# A minibinder against a fungal pectate lyase

The binder covers two neighbouring surfaces of a pectate lyase from Dikarya: a glycine-rich loop near the N-terminus, and a run of strands bearing aromatic, aliphatic and charged side chains. It is an 86-residue minibinder that meets them with two helices and adjoining loops.

Target sequence: MFSKPTFAAAAVLAALPTALGCLGYEGGLPTPTSTKKISAPIYVRAGQVFDGGWAKYDRSPTSCNGQQEGGEKDTAFVLEKGATLRNVIIGKTAGEGVYCLGGGCNIEFVWFEDVCEDAISIKEDKAGDVTWIVGGGAYHASDKIIQHNGCGKVNIINFYAEDYGKVYRSCGTCQKCAREVYVEGVTARKGGEVVGITKANGDKATLKNVCTDAKTPCQNYSGPGVKDGAC

Starting binder: MGFKGKQGQRNFRRSFEVFKRVFASGMPRAIALSTVQNLIYTARQAKNLEGLKELYEYVKANPKLKDPEVEKSFKEAFKELEELQQ

Co-folded model of the target and the binder:
Amino acid sequence: MFSKPTFAAAAVLAALPTALGCLGYEGGLPTPTSTKKISAPIYVRAGQVFDGGWAKYDRSPTSCNGQQEGGEKDTAFVLEKGATLRNVIIGKTAGEGVYCLGGGCNIEFVWFEDVCEDAISIKEDKAGDVTWIVGGGAYHASDKIIQHNGCGKVNIINFYAEDYGKVYRSCGTCQKCAREVYVEGVTARKGGEVVGITKANGDKATLKNVCTDAKTPCQNYSGPGVKDGAC
Amino acid sequence: MGFKGKQGQRNFRRSFEVFKRVFASGMPRAIALSTVQNLIYTARQAKNLEGLKELYEYVKANPKLKDPEVEKSFKEAFKELEELQQ
Repeated sequence: MFSKPTFAAAAVLAALPTALGCLGYEGGLPTPTSTKKISAPIYVRAGQVFDGGWAKYDRSPTSCNGQQEGGEKDTAFVLEKGATLRNVIIGKTAGEGVYCLGGGCNIEFVWFEDVCEDAISIKEDKAGDVTWIVGGGAYHASDKIIQHNGCGKVNIINFYAEDYGKVYRSCGTCQKCAREVYVEGVTARKGGEVVGITKANGDKATLKNVCTDAKTPCQNYSGPGVKDGAC
Repeated sequence: MGFKGKQGQRNFRRSFEVFKRVFASGMPRAIALSTVQNLIYTARQAKNLEGLKELYEYVKANPKLKDPEVEKSFKEAFKELEELQQ
């Protein structure tokens, strides 16, 4: 009996998230070097690097309108394909945080102190386009931190999330296409799933070294809002 | 400003481990260099001389991470942190 495979209960225990592999940020928010008030989005062109020097950027007047759907005009930053944003803290008064238009964006060490709508939206990317989100974190996102509307790949590396709905969501109502997400070194606490995808669209998710209290870290959907097991 | 104190040292360590894994599996050089710059900055803010030394050894062992601006950043960081120990 002890040498027999009667470990059905042990298999259930092995499905629980573990703290082993907590390799990314454990928490905290970088202290801003300064606060800059902006009245409109900052546009970062293809091939440009915007390095905020760890300053915080606040929309003034606020473009955060009670968590209502926002648009490009409500962002702090709009990145063209191939643009880089780094070393920025985005304040609570931006209705949207960062738009990556066309994919291929690099979003490096960007922190969201209090997410109004989405923190990062990747739009209009195509198969073969790759967006990198490396470092940073987000707090207080009632729904999604990273919304993926286009059809490319998103890498999320060394990212901290706390008090959130979803860290990453593959759009359920957008154009049907295979979306891909790779997640490594992410800590996600006090929220919903880490990754939500639609496998029926050909979506693929890879999660490595994710440290989370989420019950279903990778959530499959069979239709918009229709949960269908784990990935 | 980065993370300070013990939390800053743990955030440095954890971020460095993630970087090593992802860099080894394929990361664009420009992103890898900016990640090294961020790790240097993080070590400085946490006053983490031990971590800075480990990072420097890793960079020296990886020719793809060789870069004049990175080397300059290490020199400044070592100067700052070694003076704090005197």

All structures and changes in binding described here are computational predictions, not measurements. Each step swaps one or two binder residues in the running best, which is initially the starting design.

## The glycine-rich loop

Step 1 combines Arg14Asp and Met27Leu. In the binder's first helix, Arg14 forms a salt bridge with target Glu26, hydrogen-bonds to the Cys22 backbone and lies against Leu23 and Gly24. Met27, between the helices, rests on target Trp132. The pair is predicted to be severely damaging. The variant cannot be placed reliably on the target. Repulsion between the new aspartate and Glu26 is plausible, but neither swap is tested alone.

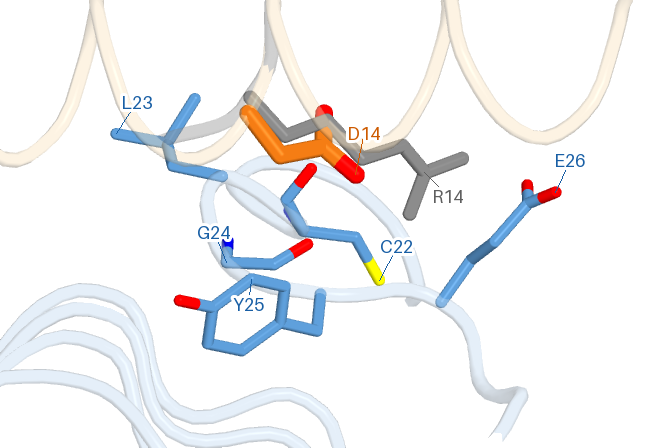
Arg14Asp, laid onto the earlier pose beside target Cys22 to Glu26, with the old side chain gray, the new one orange and target residues blue. These views use one predicted model apiece and draw its polar contacts as dashes; some don't hold up in repeat predictions, and the text doesn't count them.

Step 2 makes Phe3Ala and Arg10Tyr. Phe3, in the binder's N-terminal loop, nestles among target Tyr25, Gly28, Leu29, Pro30 and Trp111, while Arg10 in the first helix forms a salt bridge with Glu26. These swaps are predicted to be damaging. Neither new residue keeps a lasting contact, and the binder moves, losing its packing on target Leu23 and Trp54. Either the lost ring or the lost charge could be responsible.

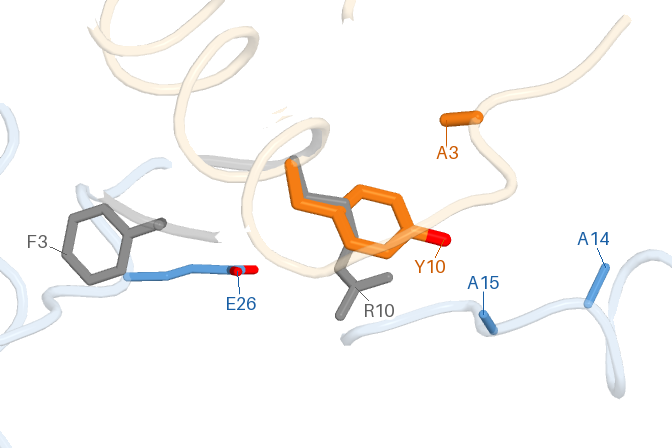
Phe3Ala and Arg10Tyr, with the old binder laid onto the new pose, and target Ala14, Ala15 and Glu26.

Step 3 pairs Arg14Leu, replacing the arginine that reaches target Cys22 and Glu26, with Pro28Ala, replacing a loop proline that leans on target Trp132. The result is predicted to be tolerated, and the running best stays. Leu14 still covers target Leu23 and Gly24, while Ala28 has no persistent partner. The salt bridge from position 14 therefore appears dispensable here.

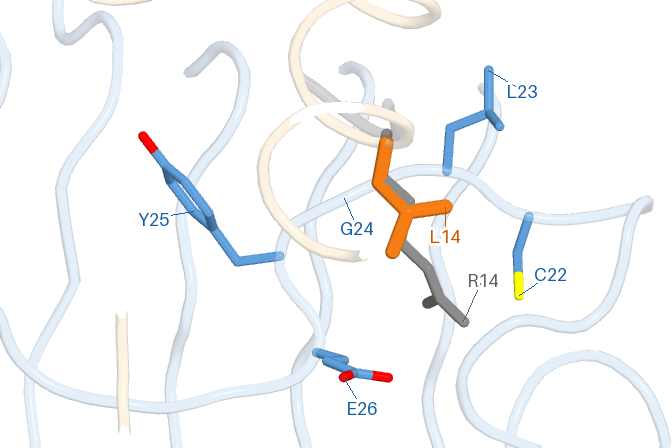
Arg14Leu beside target Leu23, Gly24 and Glu26.

Step 4 introduces Asn11Arg and Ala32Lys. Asn11, in the first helix, sits against target Tyr25 and hydrogen-bonds to the backbone of Glu26 and Gly27. Ala32, in the second helix, has no regular target contact. The combination is predicted to be damaging. Arg11 bonds further along the loop, to Gly27 and Gly28, and Lys32 finds no partner. Binder Phe3 loses target Trp111, and binder Arg21 loses its salt bridge to Glu184. The longer side chain at 11 may disturb the fit, though its effect is not isolated.

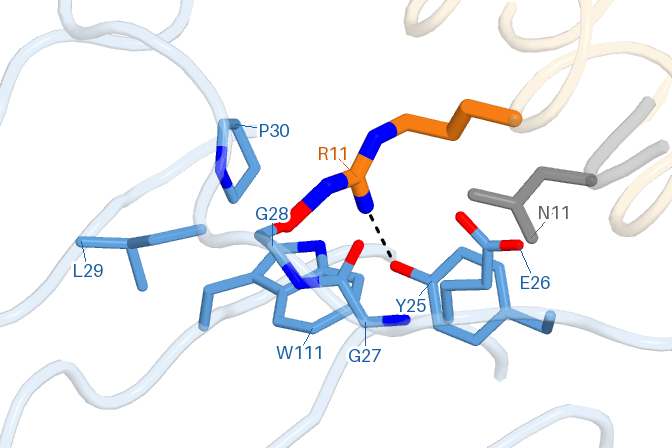
Asn11Arg with target Tyr25 to Pro30 and Trp111.

Step 5 is Arg10Phe alone, replacing a salt-bridge partner of target Glu26. It is predicted to be strongly damaging. The ring lies against target Leu23, Gly24 and Glu26, but binder Arg14 also loses its bridge to Glu26. Added nonpolar contact apparently cannot replace positive charge beside this carboxylate.

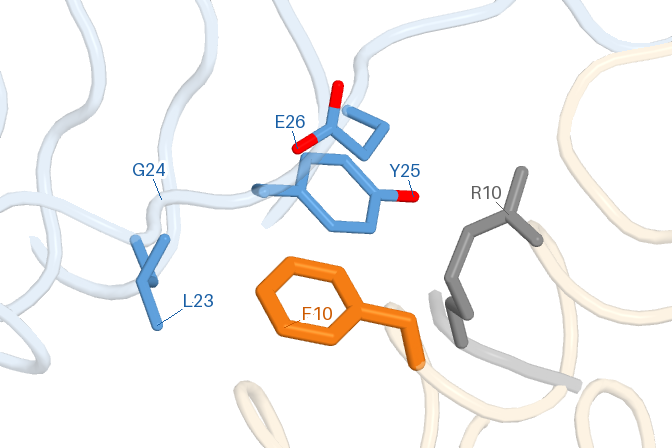
Arg10Phe against target Leu23 to Glu26.

## The strand surface

In step 6, Ile31Asn changes a second-helix residue that packs against target Asn106, Trp132 and Val134. A heavily damaging effect is predicted. The binder repositions, and Asn31 instead touches and hydrogen-bonds to target Tyr25. An amide seems a poor match for the site the isoleucine occupied.

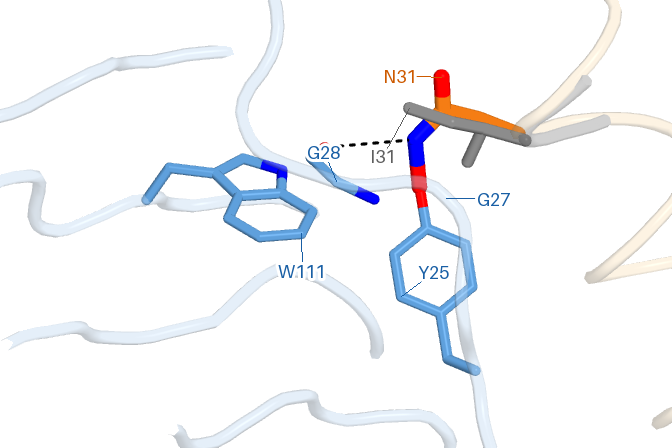
Ile31Asn, with the old binder laid onto the new pose, near target Tyr25, Gly27, Gly28 and Trp111.

Step 7 tries Val18Tyr. In the first helix, Val18 fits among target Leu23, Asn158, Glu184 and Gly185. The swap is predicted to be very damaging. Tyr18 keeps those neighbours except Glu184. Its rigid ring is probably too bulky for this spot.

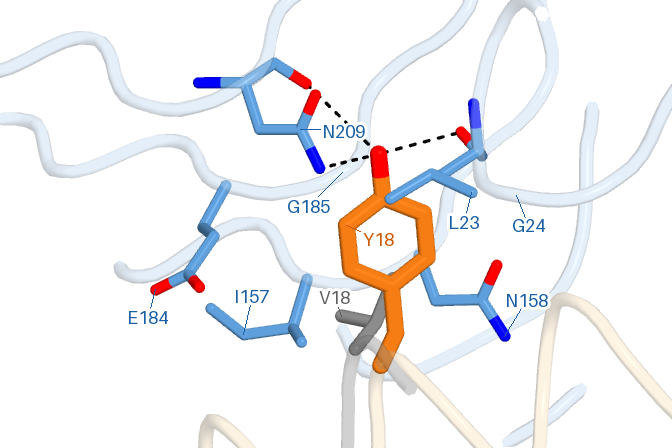
Val18Tyr among target Leu23, Ile157, Asn158, Glu184 and Gly185.

Step 8 couples Val18Tyr, at the same site, with Gln7His, at a first-helix residue that only grazes target Glu26 and Gly27. This too is predicted to be severely damaging. His7 rests on Glu26, Tyr18 sits against target Ile157 and Asn158, and binder Val22 loses Glu184. The tyrosine could account for the result, given its effect alone.

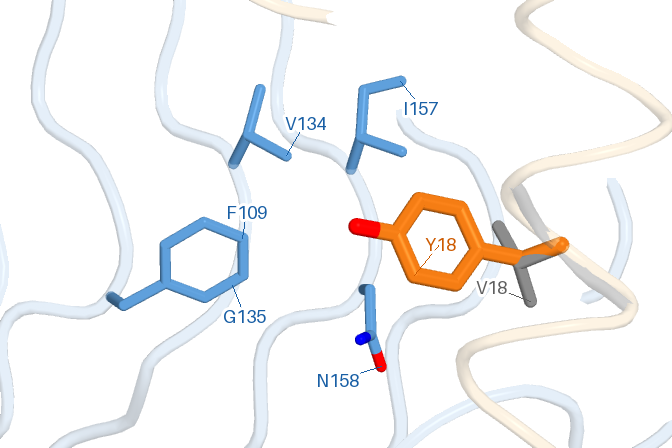
Val18Tyr, with the old binder laid onto the new pose, near target Phe109, Val134, Ile157 and Asn158.

## The binder's N-terminal region

Step 9, Phe3Leu, replaces the ring lodged between the target's glycine-rich loop and Trp111. It is predicted to be tolerated, without displacing the running best. Leu3 touches only target Gly28, so the ring's extensive packing seems to matter less than its appearance suggests.

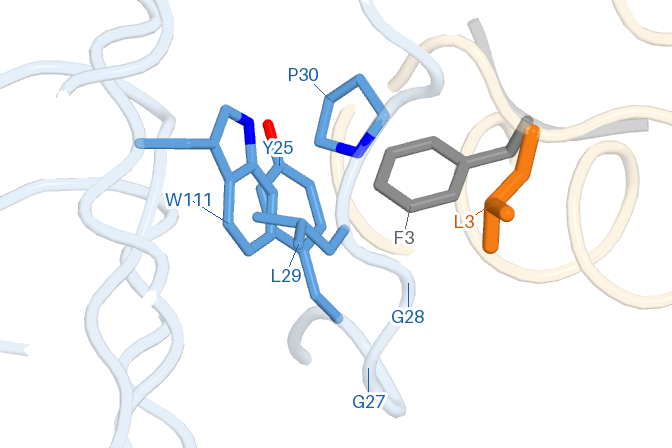
Phe3Leu near target Tyr25, Gly28, Pro30 and Trp111.

Step 10 replaces that ring through Phe3Met, and the glutamine brushing target Glu26 and Gly27 through Gln7Glu. Together they are predicted to be highly damaging. The binder shifts, with Met3 just skimming target Gly27 and Gly28 and Glu7 just reaching Glu26. Since leucine is accepted at position 3, the new negative charge near Glu26 is a reasonable but unproven suspect.

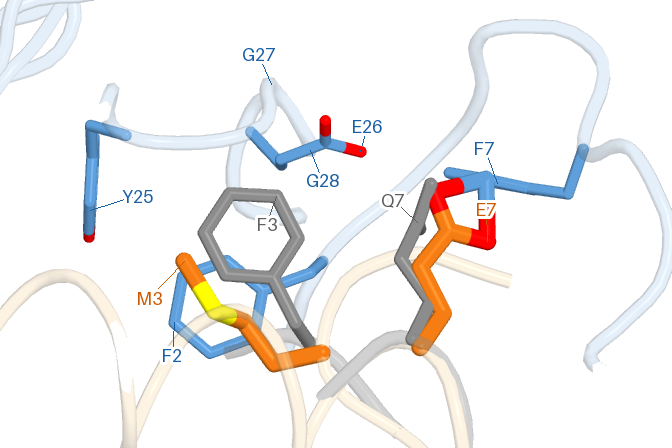
Phe3Met and Gln7Glu, with the old binder laid onto the new pose, near target Phe2, Phe7 and Tyr25 to Gly28.

Step 11, Arg10Gly, removes the side chain paired with target Glu26. The prediction is a strongly damaging effect. Gly10 makes no stable contact, the binder moves, and its Asn11 loses the backbone bonds to target Glu26 and Gly27. Glycine probably costs both charge attraction and helix stability.

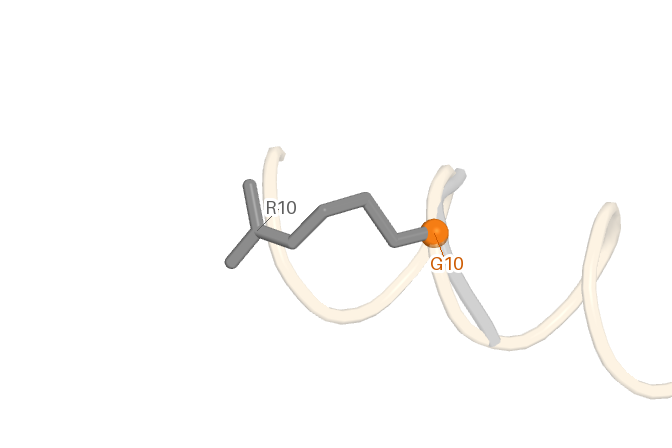
Arg10Gly, with the old binder laid onto the new pose and no target residue close enough to draw.

## Where loop and strands meet

Step 12 makes Asn11Gln and Ile31Ser. Asn11 bonds to the backbone of target Glu26 and Gly27, while Ile31 covers Asn106, Trp132 and Val134. The pair is predicted to be tolerated, leaving the running best unchanged. Gln11 stays on target Tyr25 and bonds to the backbone of Gly24 and Glu26. Ser31 hydrogen-bonds to target Asn106 and Glu108, and binder Met27 gains Val134. Position 31 thus need not be hydrophobic in this setting, perhaps because serine finds local partners that asparagine did not.

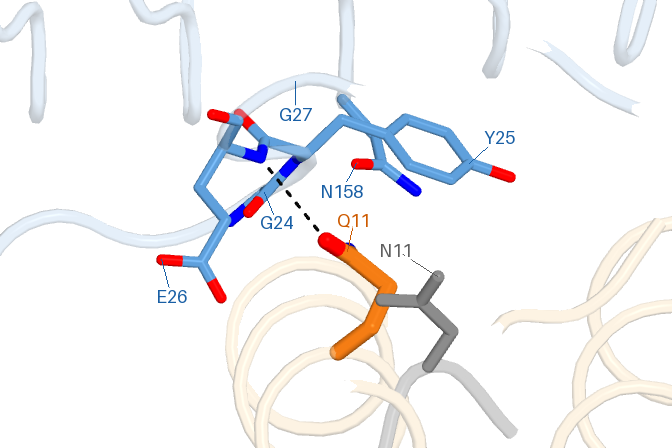
Asn11Gln beside target Gly24 to Gly27 and Asn158.

Step 13 is Ser15Asn, at a first-helix serine that hydrogen-bonds to target Asn158. It is predicted to be advantageous, and the variant becomes the running best. Asn15 packs against Asn158 and has a hydrogen bond to it involving the backbone. The somewhat larger side chain likely fills the space better while remaining polar.

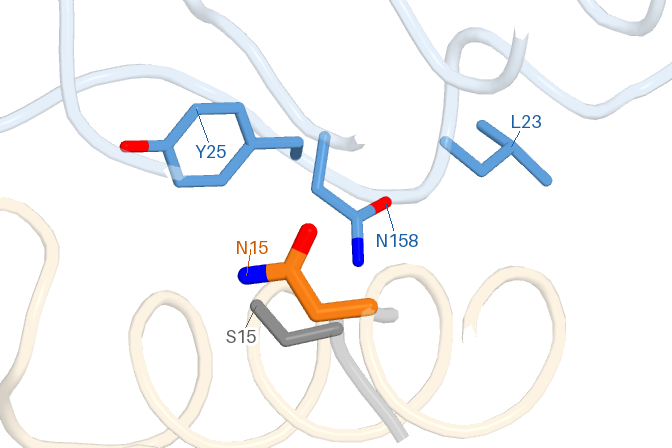
Ser15Asn with target Leu23, Tyr25 and Asn158.

Step 14, now with Asn15 in place, makes Arg10Lys at the salt bridge to target Glu26. The swap is predicted to be tolerated, and it is not carried forward. Lys10 lacks the bridge and only brushes target Leu23 and Gly24, while binder Gln7 and Arg14 gain backbone bonds to target Gly24 and Gly185, respectively. Compared with phenylalanine and glycine, this suggests that positive charge matters more than a particular salt bridge.

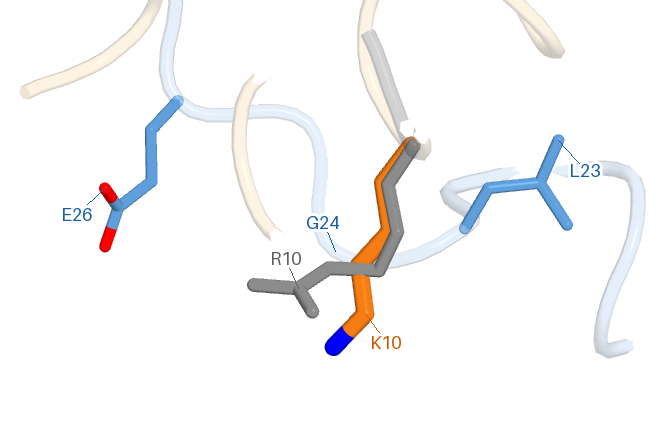
Arg10Lys near target Leu23, Gly24 and Glu26.

Step 15 combines Arg10Leu, again replacing a partner of target Glu26, with Ser34Pro. In the second helix, Ser34 hydrogen-bonds to target Arg86 and Glu108. The swaps are predicted to be severely damaging. Leu10 touches target Gly24, Pro34 meets Arg86 and Glu108 without hydrogen bonds, and binder Asn11 loses its bonds to the loop backbone. Both the lost charge and a proline within a helix could contribute.

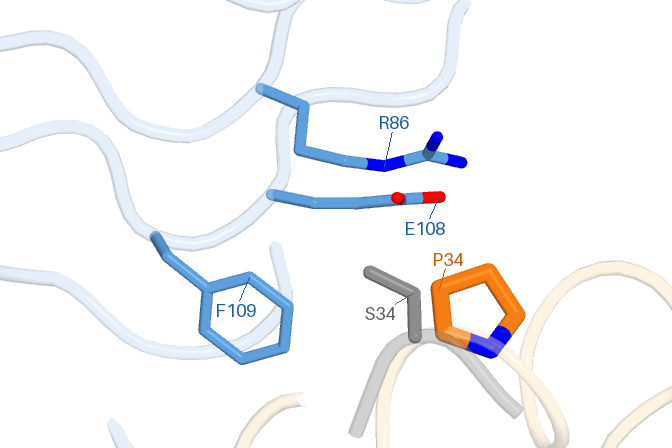
Ser34Pro against target Arg86, Glu108 and Phe109.

## The patch around target Glu184

Step 16 introduces Val18Leu and Ser25Glu. In the running best, Val18 touches target Asn158, Glu184 and Gly185, while Ser25, later in the same helix, has no consistent contact. The pair is predicted to be advantageous and becomes the running best. Leu18 additionally reaches target Leu23 and Ile157. Glu25 forms a salt bridge with target Lys208, hydrogen-bonds to Tyr182 and rests on Phe2, although it sits near the like-charged Glu184. Binder Arg14 gains backbone bonds to target Gly24 and Tyr25, while Asn15 loses its packing and backbone bond with Asn158. Fuller packing and the new charge pair may both help, but their shares cannot be separated.

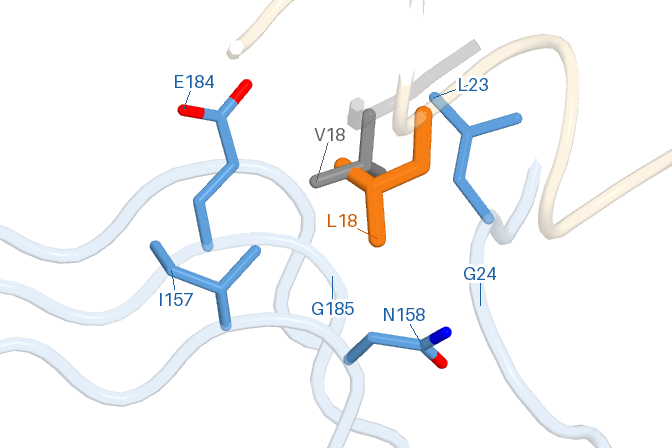
Val18Leu among target Leu23, Ile157, Asn158, Glu184 and Gly185.

Step 17 makes Asn11Asp and Leu18Met. Asn11 bonds to the backbone of target Glu26 and Gly27, and Leu18 spans the patch from Leu23 to Ile157 and Glu184. A strongly damaging effect is predicted. Asp11 keeps target Tyr25 but loses the backbone bonds, and Met18 loses Ile157. Aspartate lacks the amide's hydrogen-bond donor and brings negative charge near Glu26, which may explain the result, though methionine could share the blame.

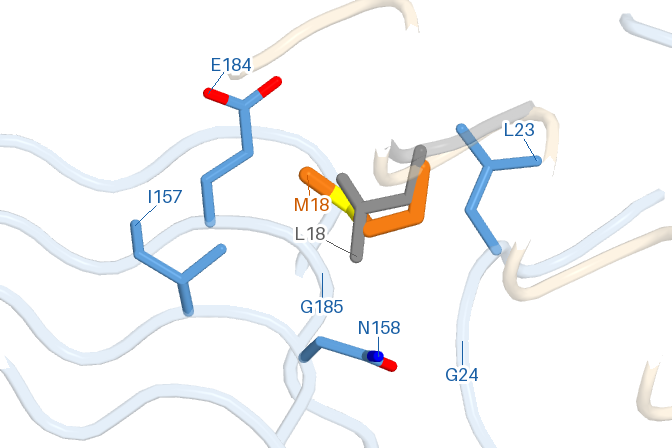
Leu18Met among target Leu23, Ile157, Asn158, Glu184 and Gly185.

## What this target wants

The best design overall comes from step 16 and carries Ser15Asn, Val18Leu and Ser25Glu. It is predicted to be far better than the start, with a confidently modelled interface.

Final binder: MGFKGKQGQRNFRRNFELFKRVFAEGMPRAIALSTVQNLIYTARQAKNLEGLKELYEYVKANPKLKDPEVEKSFKEAFKELEELQQ

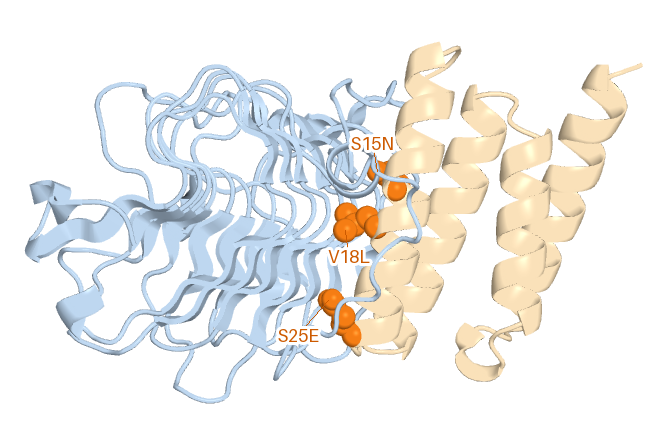
The final complex, with the target pale blue, the binder pale orange and side chains that differ from the start as orange spheres.

Along the target's glycine-rich loop, the predictions favor arginine or lysine at binder position 10, near Glu26, and a neutral amide at 11 to bond with the backbone. Positions 3 and 14 make broad contacts but accept leucine.

Toward the strands, they favor asparagine at binder position 15 beside target Asn158. They also favor leucine at 18, between target Leu23 and Ile157, together with glutamate at 25 facing Lys208 and Tyr182. Binder position 31 works with isoleucine, or with serine alongside Gln11, and Ser34 supplies hydrogen bonds to target Arg86 and Glu108.

The clearest things to avoid are an uncharged residue at binder position 10, tyrosine at 18 and asparagine at 31. On evidence from paired swaps only, the predictions also disfavor acidic residues at 7, 11 and 14, all near target Glu26, and proline at 34.